# Changing a minibinder for a bacterial XRE family regulator

The starting design is a 74-residue minibinder that lays two helices across a mostly helical surface of its target, a bacterial XRE family transcriptional regulator. Every structure and outcome here is computed, and none has been measured.

Target sequence: MATFGEFLRSERDKKGLNQSDFGQEVGVIMTDLSKIENGRKKFPYSNFQKLAVFLNKDIEKLKNLYVADILVEEAHKYNCSDSVFSVAESQSKYLRNKNVKQGELEL

Starting binder: SELEEEEERLDREIRATASEIIIYLIQLEEVVQKGSGPEDRKKAREILAAIQEKMEKLKELLDKALAVSEEESS

Structure prediction before any mutation:
């Protein structure tokens, strides 16, 4: 999974912007953006709306990416591998395919 | 400030909720490894439902943190 910071770097590269110019657009100074892209600092909550507008993306999609980043970070603290996420995905698919109604599951 | 303290409290709660999700994911992997009968499938469904509930809570907490930071609107 790409980190939230790697997502931001990818979007910045797509726009052909350096960190200073991208940061100006989303309200984050260059040195903070550098830390955020490298996973050393979290993107500030107050700038989420500005980010969504600038990237022309649904804020719900950005929230989902941010949540995913938090979960991966916590998984590393427990020394578990990405396998736990793969097992959850496979079990969700398996239970749907066993002809069991799974309309409540959204993973 | 009071809003900054609230934001930090929400951030801590977000991280705690994420940890609960990871613990459930570890439990799910253990259940899947140990059996494949109807009782094991029921347990797996229960754990997946708990994960979904915690994911919804996590997103609600994030929404609150975003709302607090907008109220701070500096």
């Amino acid at each position: 999974m790409a980190t939230f910071g790697e997502f931001l770097r990818s979007e910045r590269d797509k726009k052909g912007l350096n960190q200073s110019d991208f940061g100006q657009e989303v309200g984050v100074i260059m040195t903070d953006l550098s830390k955020i892209e490298n996973g050393r600092k979290k993107f500030p909550y107050s700038n989420f709306q500005k980010l969504a507008v600038f990237l022309n993306k649904d804020i719900e999609k950005l929230k989902n990416l941010y949540v995913a980043d938090i979960l991966v970070e916590e998984a590393h603290k427990y020394n578990c591998s990405d396998s736990v996420f793969s097992v959850a995905e496979s079990q969700s698919k398996y239970l749907r395919n066993k002809n069991v109604k799974q309309g409540e599951l959204e993973l | 400030s009071e809003l900054e303290e609230e934001e930090e409290r929400l951030d801590r709660e977000i991280r705690a909720t994420a940890s609960e999700i990871i613990i459930y994911l570890i439990q799910l992997e253990e259940v899947v490894q140990k059996g494949s009968g109807p009782e094991d499938r029921k347990k797996a469904r229960e754990i997946l439902a708990a994960i979904q509930e915690k994911m919804e809570k996590l997103k609600e907490l994030l929404d609150k943190a975003l709302a607090v930071s907008e109220e701070e609107s500096s």

On binder helix 1, I21, I22 and L25 cover a hydrophobic stretch that includes target L71, V84 and F85. Helix 2 runs back alongside, from binder R41 and R45 near target Y94 and L95 to binder L62 and L66 near target K63. Both helices meet target Y45.

Every change is made in the binder, and each variant is compared with the template, the best design so far.

## E29Y and S69T

How would binding shift if the binder took on E29Y and S69T?

Result: It is predicted to weaken, and the template stays.

On helix 1, E29 hydrogen-bonds to target S83. Tyrosine keeps the contact with target V87 and adds V84, but loses that bond. On helix 2, threonine gives up serine's contact with target Y45 and its hydrogen bond to the target S46 backbone. Either change could be responsible.

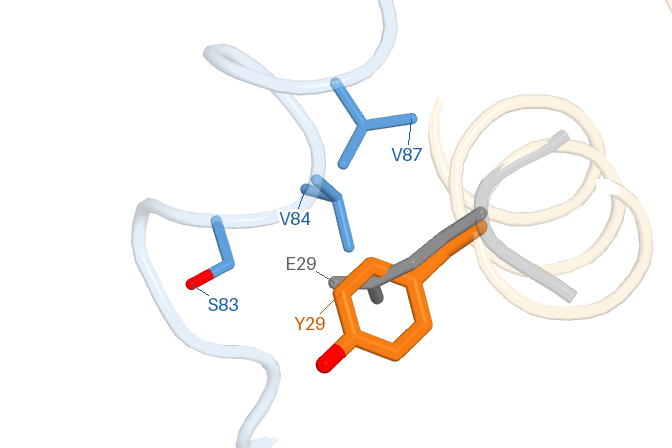
E29Y beside target S83, V84 and V87, with the old side chain gray, the new one orange and target residues blue. In every panel, a dashed line is a polar contact in that particular model; the text follows the consensus of the predictions, so the two can differ.

## D11W

With D11W, is binding tightened or loosened?

Result: Greatly loosened, by the look of the prediction. The template stays.

D11, early in helix 1, hydrogen-bonds to target Y45. With tryptophan there, the binder cannot be placed reliably. The large ring cannot accept a hydrogen bond as aspartate does, and it may also crowd the site.

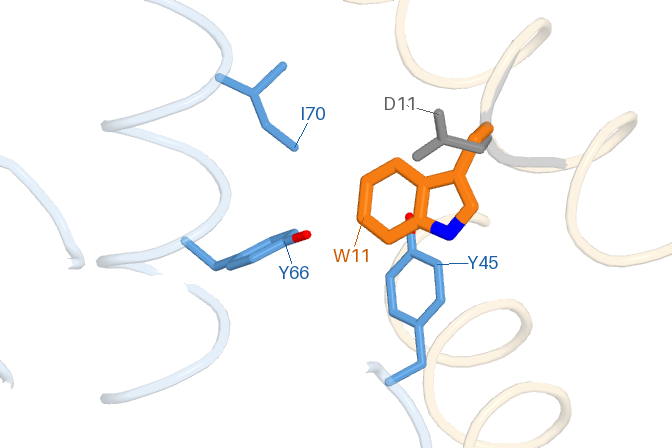
D11W laid onto the template's pose, near target Y45, Y66 and I70.

## S19F and R45W

Would the binder bind better or worse after S19F and R45W?

Result: Far worse, the prediction suggests, so neither is kept.

Tryptophan on helix 2 retains arginine's contact with target L95, reaches L105 and hydrogen-bonds to Q102. On helix 1, phenylalanine still meets target Y78 but lacks serine's hydrogen bond to E74, and binder I22 loses target L71 and Y78. Disturbing this central patch may cost more than the outlying contacts repay.

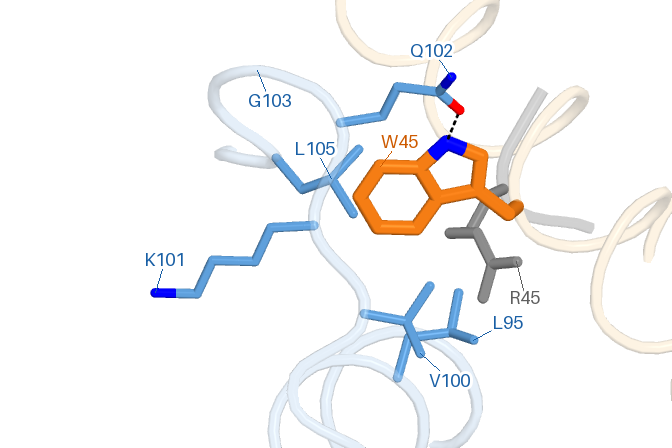
R45W with target L95, Q102, L105 and nearby residues.

## I26R, L48I and I51L

Statement: I26R, L48I and I51L together would impair recognition of the target. True?

Result: True, recognition is predicted to suffer. The template stays.

Position 26 on helix 1 still touches target C80, though now with a charged side chain. On helix 2, position 48 still touches target Q91, and 51 has no lasting contact either way. Binder I14 loses target I70, but the contacts offer no clear explanation.

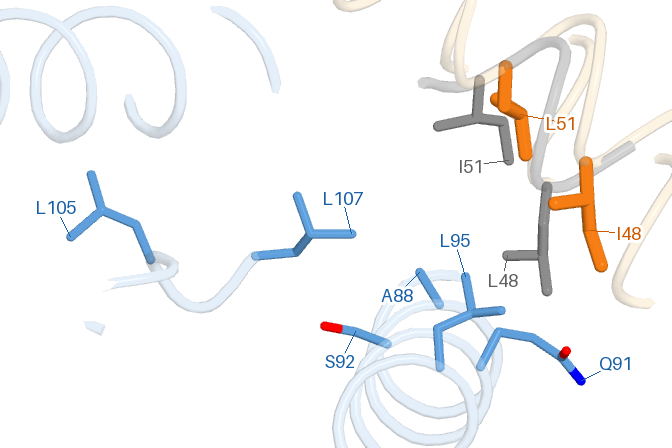
L48I and I51L with target A88, Q91, S92 and L95.

## I23A and D63E

True or false: the variant with I23A and D63E binds less tightly than the template?

Result: True; it is expected to bind much less tightly and is set aside.

I23 on helix 1 rests against target Y78, and D63 on helix 2 forms a salt bridge with target K63. The variant has no dependable pose. Alanine removes hydrophobic surface, while the longer glutamate might bring its charge nearer target E60.

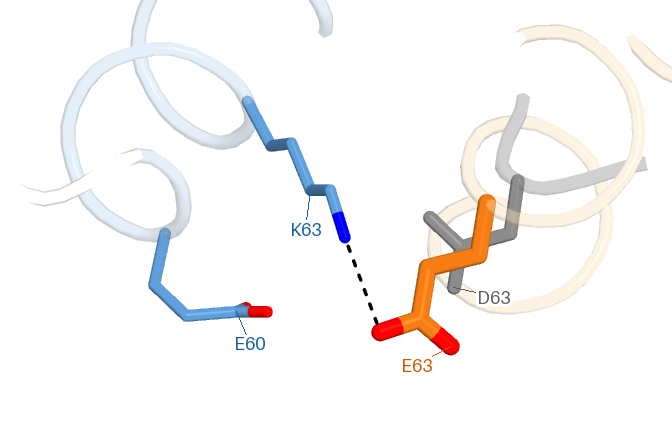
D63E with target E60 and K63.

## E29A and L48I

How would binding shift with E29A and L48I?

Result: It would probably weaken sharply. The template stays.

Isoleucine at 48 touches target S92 as well as Q91. Alanine at 29 loses the hydrogen bond to target S83 and only grazes V87, which binder V32 also lets go. This end of helix 1 seems to need a polar side chain with some reach, although L48I may share the blame.

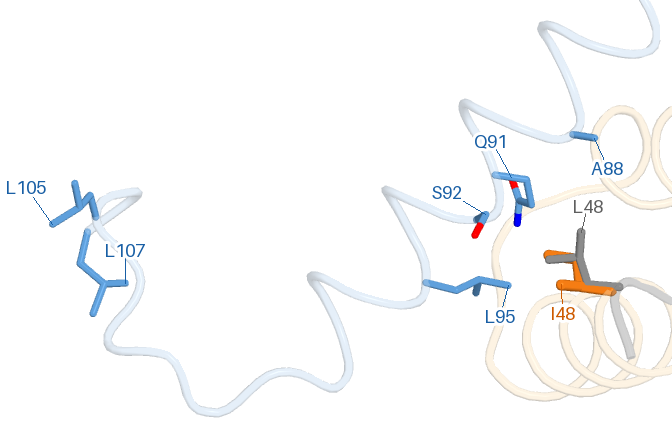
L48I with target A88, Q91, S92 and L95.

## A18V, L25A and L62M

With A18V, L25A and L62M, is binding tightened or loosened?

Result: Greatly loosened in the model, and none is kept.

In the template, A18 lies against target E74, L25 covers target V84 and F85, and L62 nestles among target Y45, K63 and Y66. No trustworthy arrangement emerges for the variant. Valine may crowd its site, alanine may leave a cavity, and flexible methionine may fit less snugly.

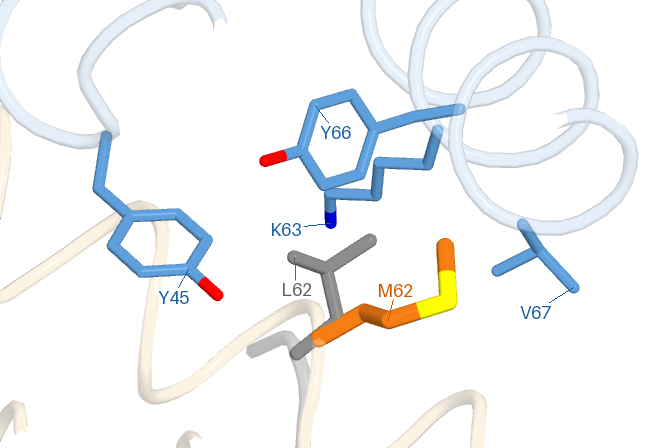
L62M laid onto the template's pose, among target Y45, K63, Y66 and V67.

## R41H and A65L

Would the binder bind better or worse after R41H and A65L?

Result: Much worse, according to the prediction. The template stays.

Histidine only brushes target Y94, which the longer arginine lies against. Farther along helix 2, leucine touches target Y45 as alanine does. However, binder E7 and D11 lose their interactions with that tyrosine, and binder S69 loses its bond to target S46. The added bulk at 65 may unsettle this cluster.

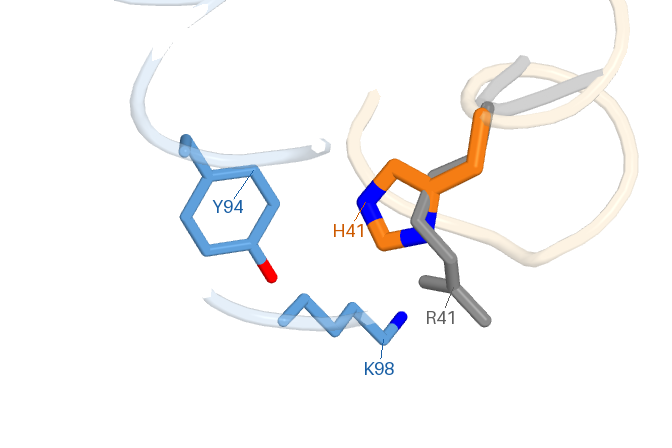
R41H with target Y94 and K98.

## R15Y

Statement: R15Y would impair recognition of the target. True?

Result: Not true; recognition is predicted to improve. This variant becomes the template.

R15 on helix 1 forms a salt bridge with target E73 but sits near the positive target K42. Tyrosine hydrogen-bonds to E73 instead and lays its ring against target I70 and E74. The gain probably comes from removing the repulsion and adding packing while keeping a polar partner.

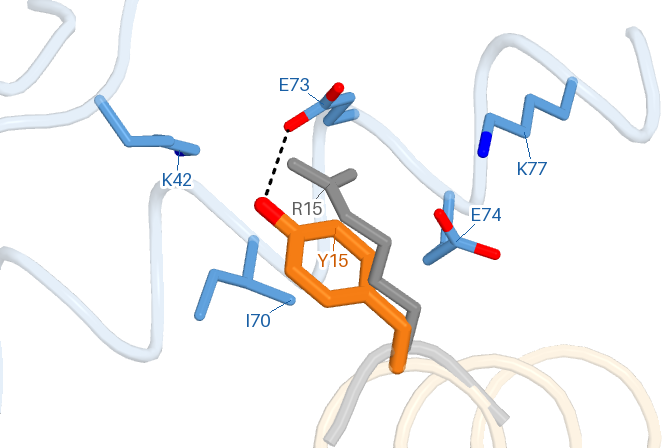
R15Y with target K42, I70, E73 and E74.

## I23V, L25K and R41H

True or false: the variant with I23V, L25K and R41H binds less tightly than the template?

Result: True; predicted binding falls steeply, and the template stays.

The variant finds no reliable placement. Lysine puts a charge where L25 meets the nonpolar target V84 and F85, a plausible cause. Valine also shortens the side chain facing target Y78, and histidine the one facing target Y94 and L95.

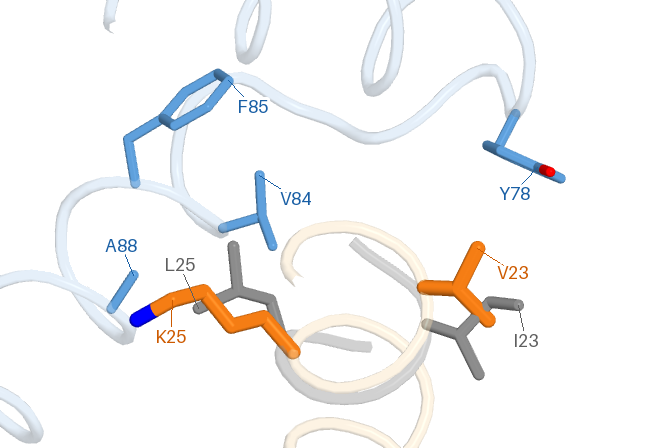
L25K and I23V with target Y78, V84, F85 and A88.

## R45Y and K59Y

How would binding shift if the binder took on R45Y and K59Y?

Result: It is predicted to strengthen, and both changes join the template.

Both sit on helix 2. Tyrosine at 45 keeps the contact with target L95 and adds a hydrogen bond to N99. K59 hardly reaches target N64, whereas tyrosine hydrogen-bonds to it and lies against target K63 and V67. A ring tipped with a hydroxyl appears to suit these partly polar surfaces, though the credit cannot be divided.

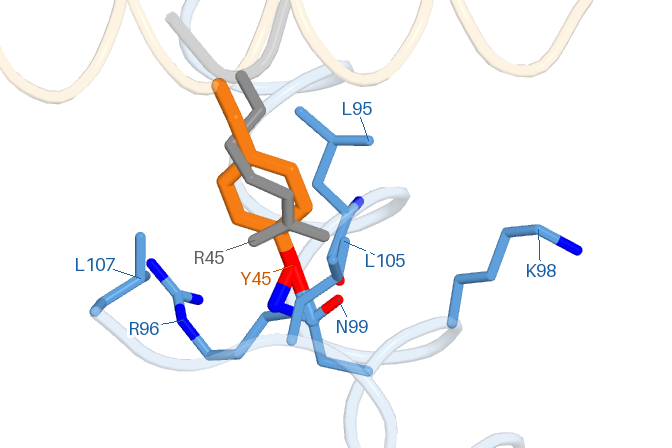
R45Y with target L95, N99, L105 and nearby residues.

## R41G, Y59T and A65D

With R41G, Y59T and A65D, is binding tightened or loosened?

Result: Greatly loosened, the model indicates. The template stays.

Glycine gives up target Y94 and L95, and threonine gives up target K63, N64 and V67. Aspartate still touches target Y45, but binder D11 loses its hydrogen bond there, as it does in the variant containing A65L. New helix 1 contacts around target V87 apparently cannot compensate.

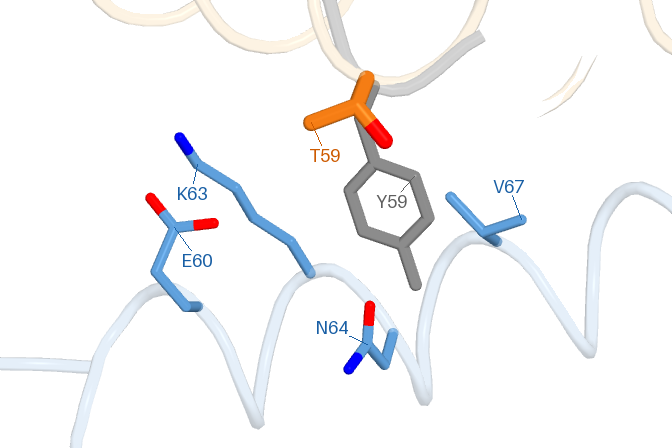
Y59T with target E60, K63, N64 and V67.

## A18W and E29H

Would the binder bind better or worse after A18W and E29H?

Result: Far worse, as computed, so neither is kept.

The model cannot settle on a pose. Tryptophan may be too large for alanine's place against target E74, and histidine may not reproduce glutamate's hydrogen bond to target S83.

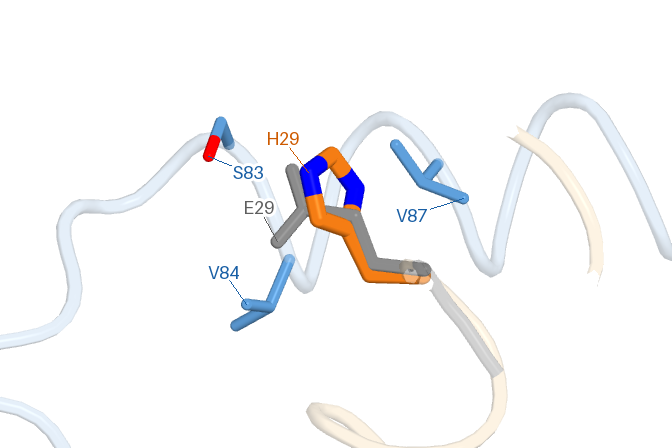
E29H laid onto the template's pose, beside target S83, V84 and V87.

## E7D and I22S

Statement: E7D and I22S together would impair recognition of the target. True?

Result: True, recognition is expected to be badly impaired. The template stays.

In the template, I22 sits among target L71, E74, A75, Y78 and F85, and E7 touches target Y45. The variant's position is uncertain. Small, polar serine would leave a largely hydrophobic pocket unfilled, making it the likelier cause, though the shorter aspartate may contribute.

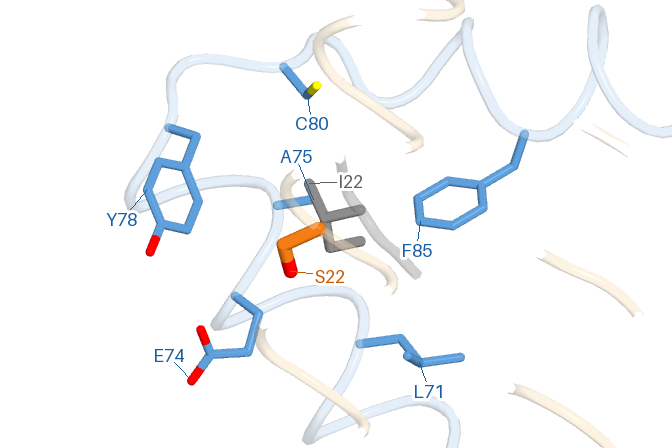
I22S among target L71, E74, A75, Y78 and F85.

## A44S, L66I and S69A

True or false: the variant with A44S, L66I and S69A binds less tightly than the template?

Result: False; it is predicted to bind more tightly and becomes the template.

All three lie on helix 2. Serine at 44 turns a glancing contact with target Q91 into a hydrogen bond. Isoleucine keeps leucine's partners, target Y45, F48 and K63. Alanine at 69 stays against target Y45 and S46 without serine's backbone bond, which therefore seems dispensable. Binder I14 also gains target Y45, and binder E70 gains target S46. The improvement belongs to the set as a whole.

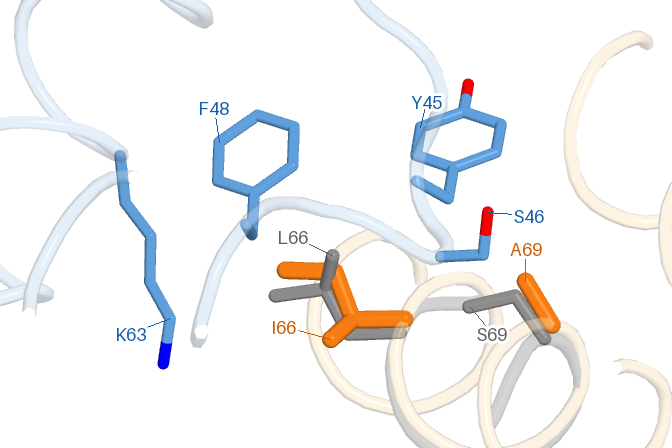
L66I and S69A with target Y45, S46, F48 and K63.

## Y45I and S73Q

How would binding shift with Y45I and S73Q?

Result: It would probably stay about the same, and the template is retained.

Binder Y45 now touches target L95, V100 and L105. Isoleucine keeps only L95, and binder S44 loses its bond to target Q91. In the binder's terminal loop, glutamine at 73 hydrogen-bonds to target S46, which serine only skims. The gains and losses may cancel.

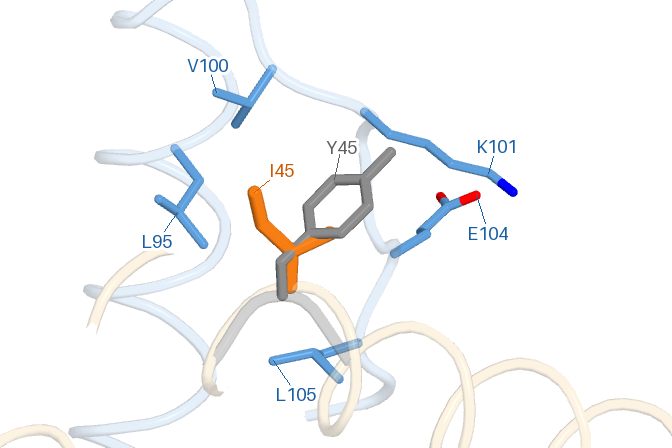
Y45I with target L95, V100, L105 and nearby residues.

## Q52K and L62D

With Q52K and L62D, is binding tightened or loosened?

Result: Greatly loosened, going by the prediction. The template stays.

No convincing pose remains. In the template, Q52 makes only faint contact with target E106, whereas L62 is tucked among target Y45, K63 and Y66. Putting a short, charged aspartate between those rings is the more plausible problem.

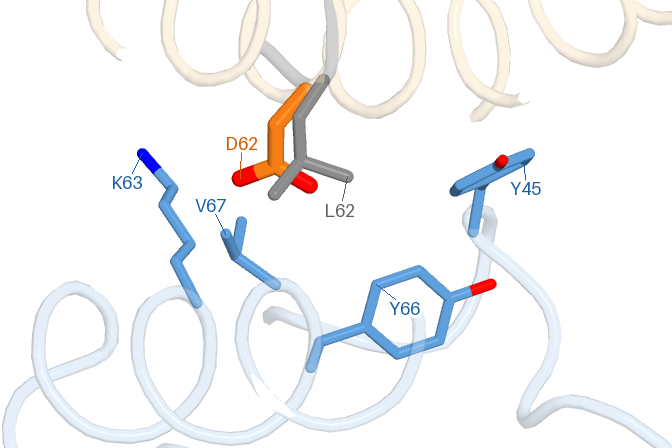
L62D laid onto the template's pose, among target Y45, K63, Y66 and V67.

## The best design

The best design carries R15Y, A44S, R45Y, K59Y, L66I and S69A. It is predicted to bind far better than the start, with a confidently modelled interface.

Final binder: SELEEEEERLDREIYATASEIIIYLIQLEEVVQKGSGPEDRKKSYEILAAIQEKMEKLYELLDKAIAVAEEESS

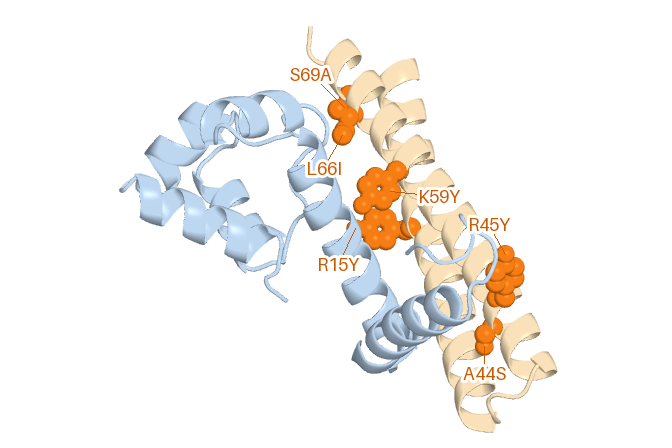
The whole final complex, with the target pale blue, the binder pale orange and side chains that differ from the start as orange spheres.

## What this target wants

The predictions favor two hydrophobic anchors: binder I22 and L25 around target L71, V84 and F85, and binder L62 with isoleucine or leucine at 66 around target Y45. Variants that shrink I22, L25 or L62, or make them polar, fare badly, though always alongside other changes.

Around those anchors, the predictions favor side chains that both pack and hydrogen-bond. Tyrosine at binder 15, facing target I70 and E73, has the most direct support. Tyrosines at binder 45 and 59 and serine at 44 belong to successful combinations, although position 45 may tolerate isoleucine.

The models also favor keeping binder D11, S19 and E29 bonded to target Y45, E74 and S83, with I23 against target Y78 and a long side chain at 41 against target Y94. They suggest keeping alanine at binder 18 and 65, and avoiding tryptophan at 11, positive charge near target K42, and any charge in the hydrophobic anchors.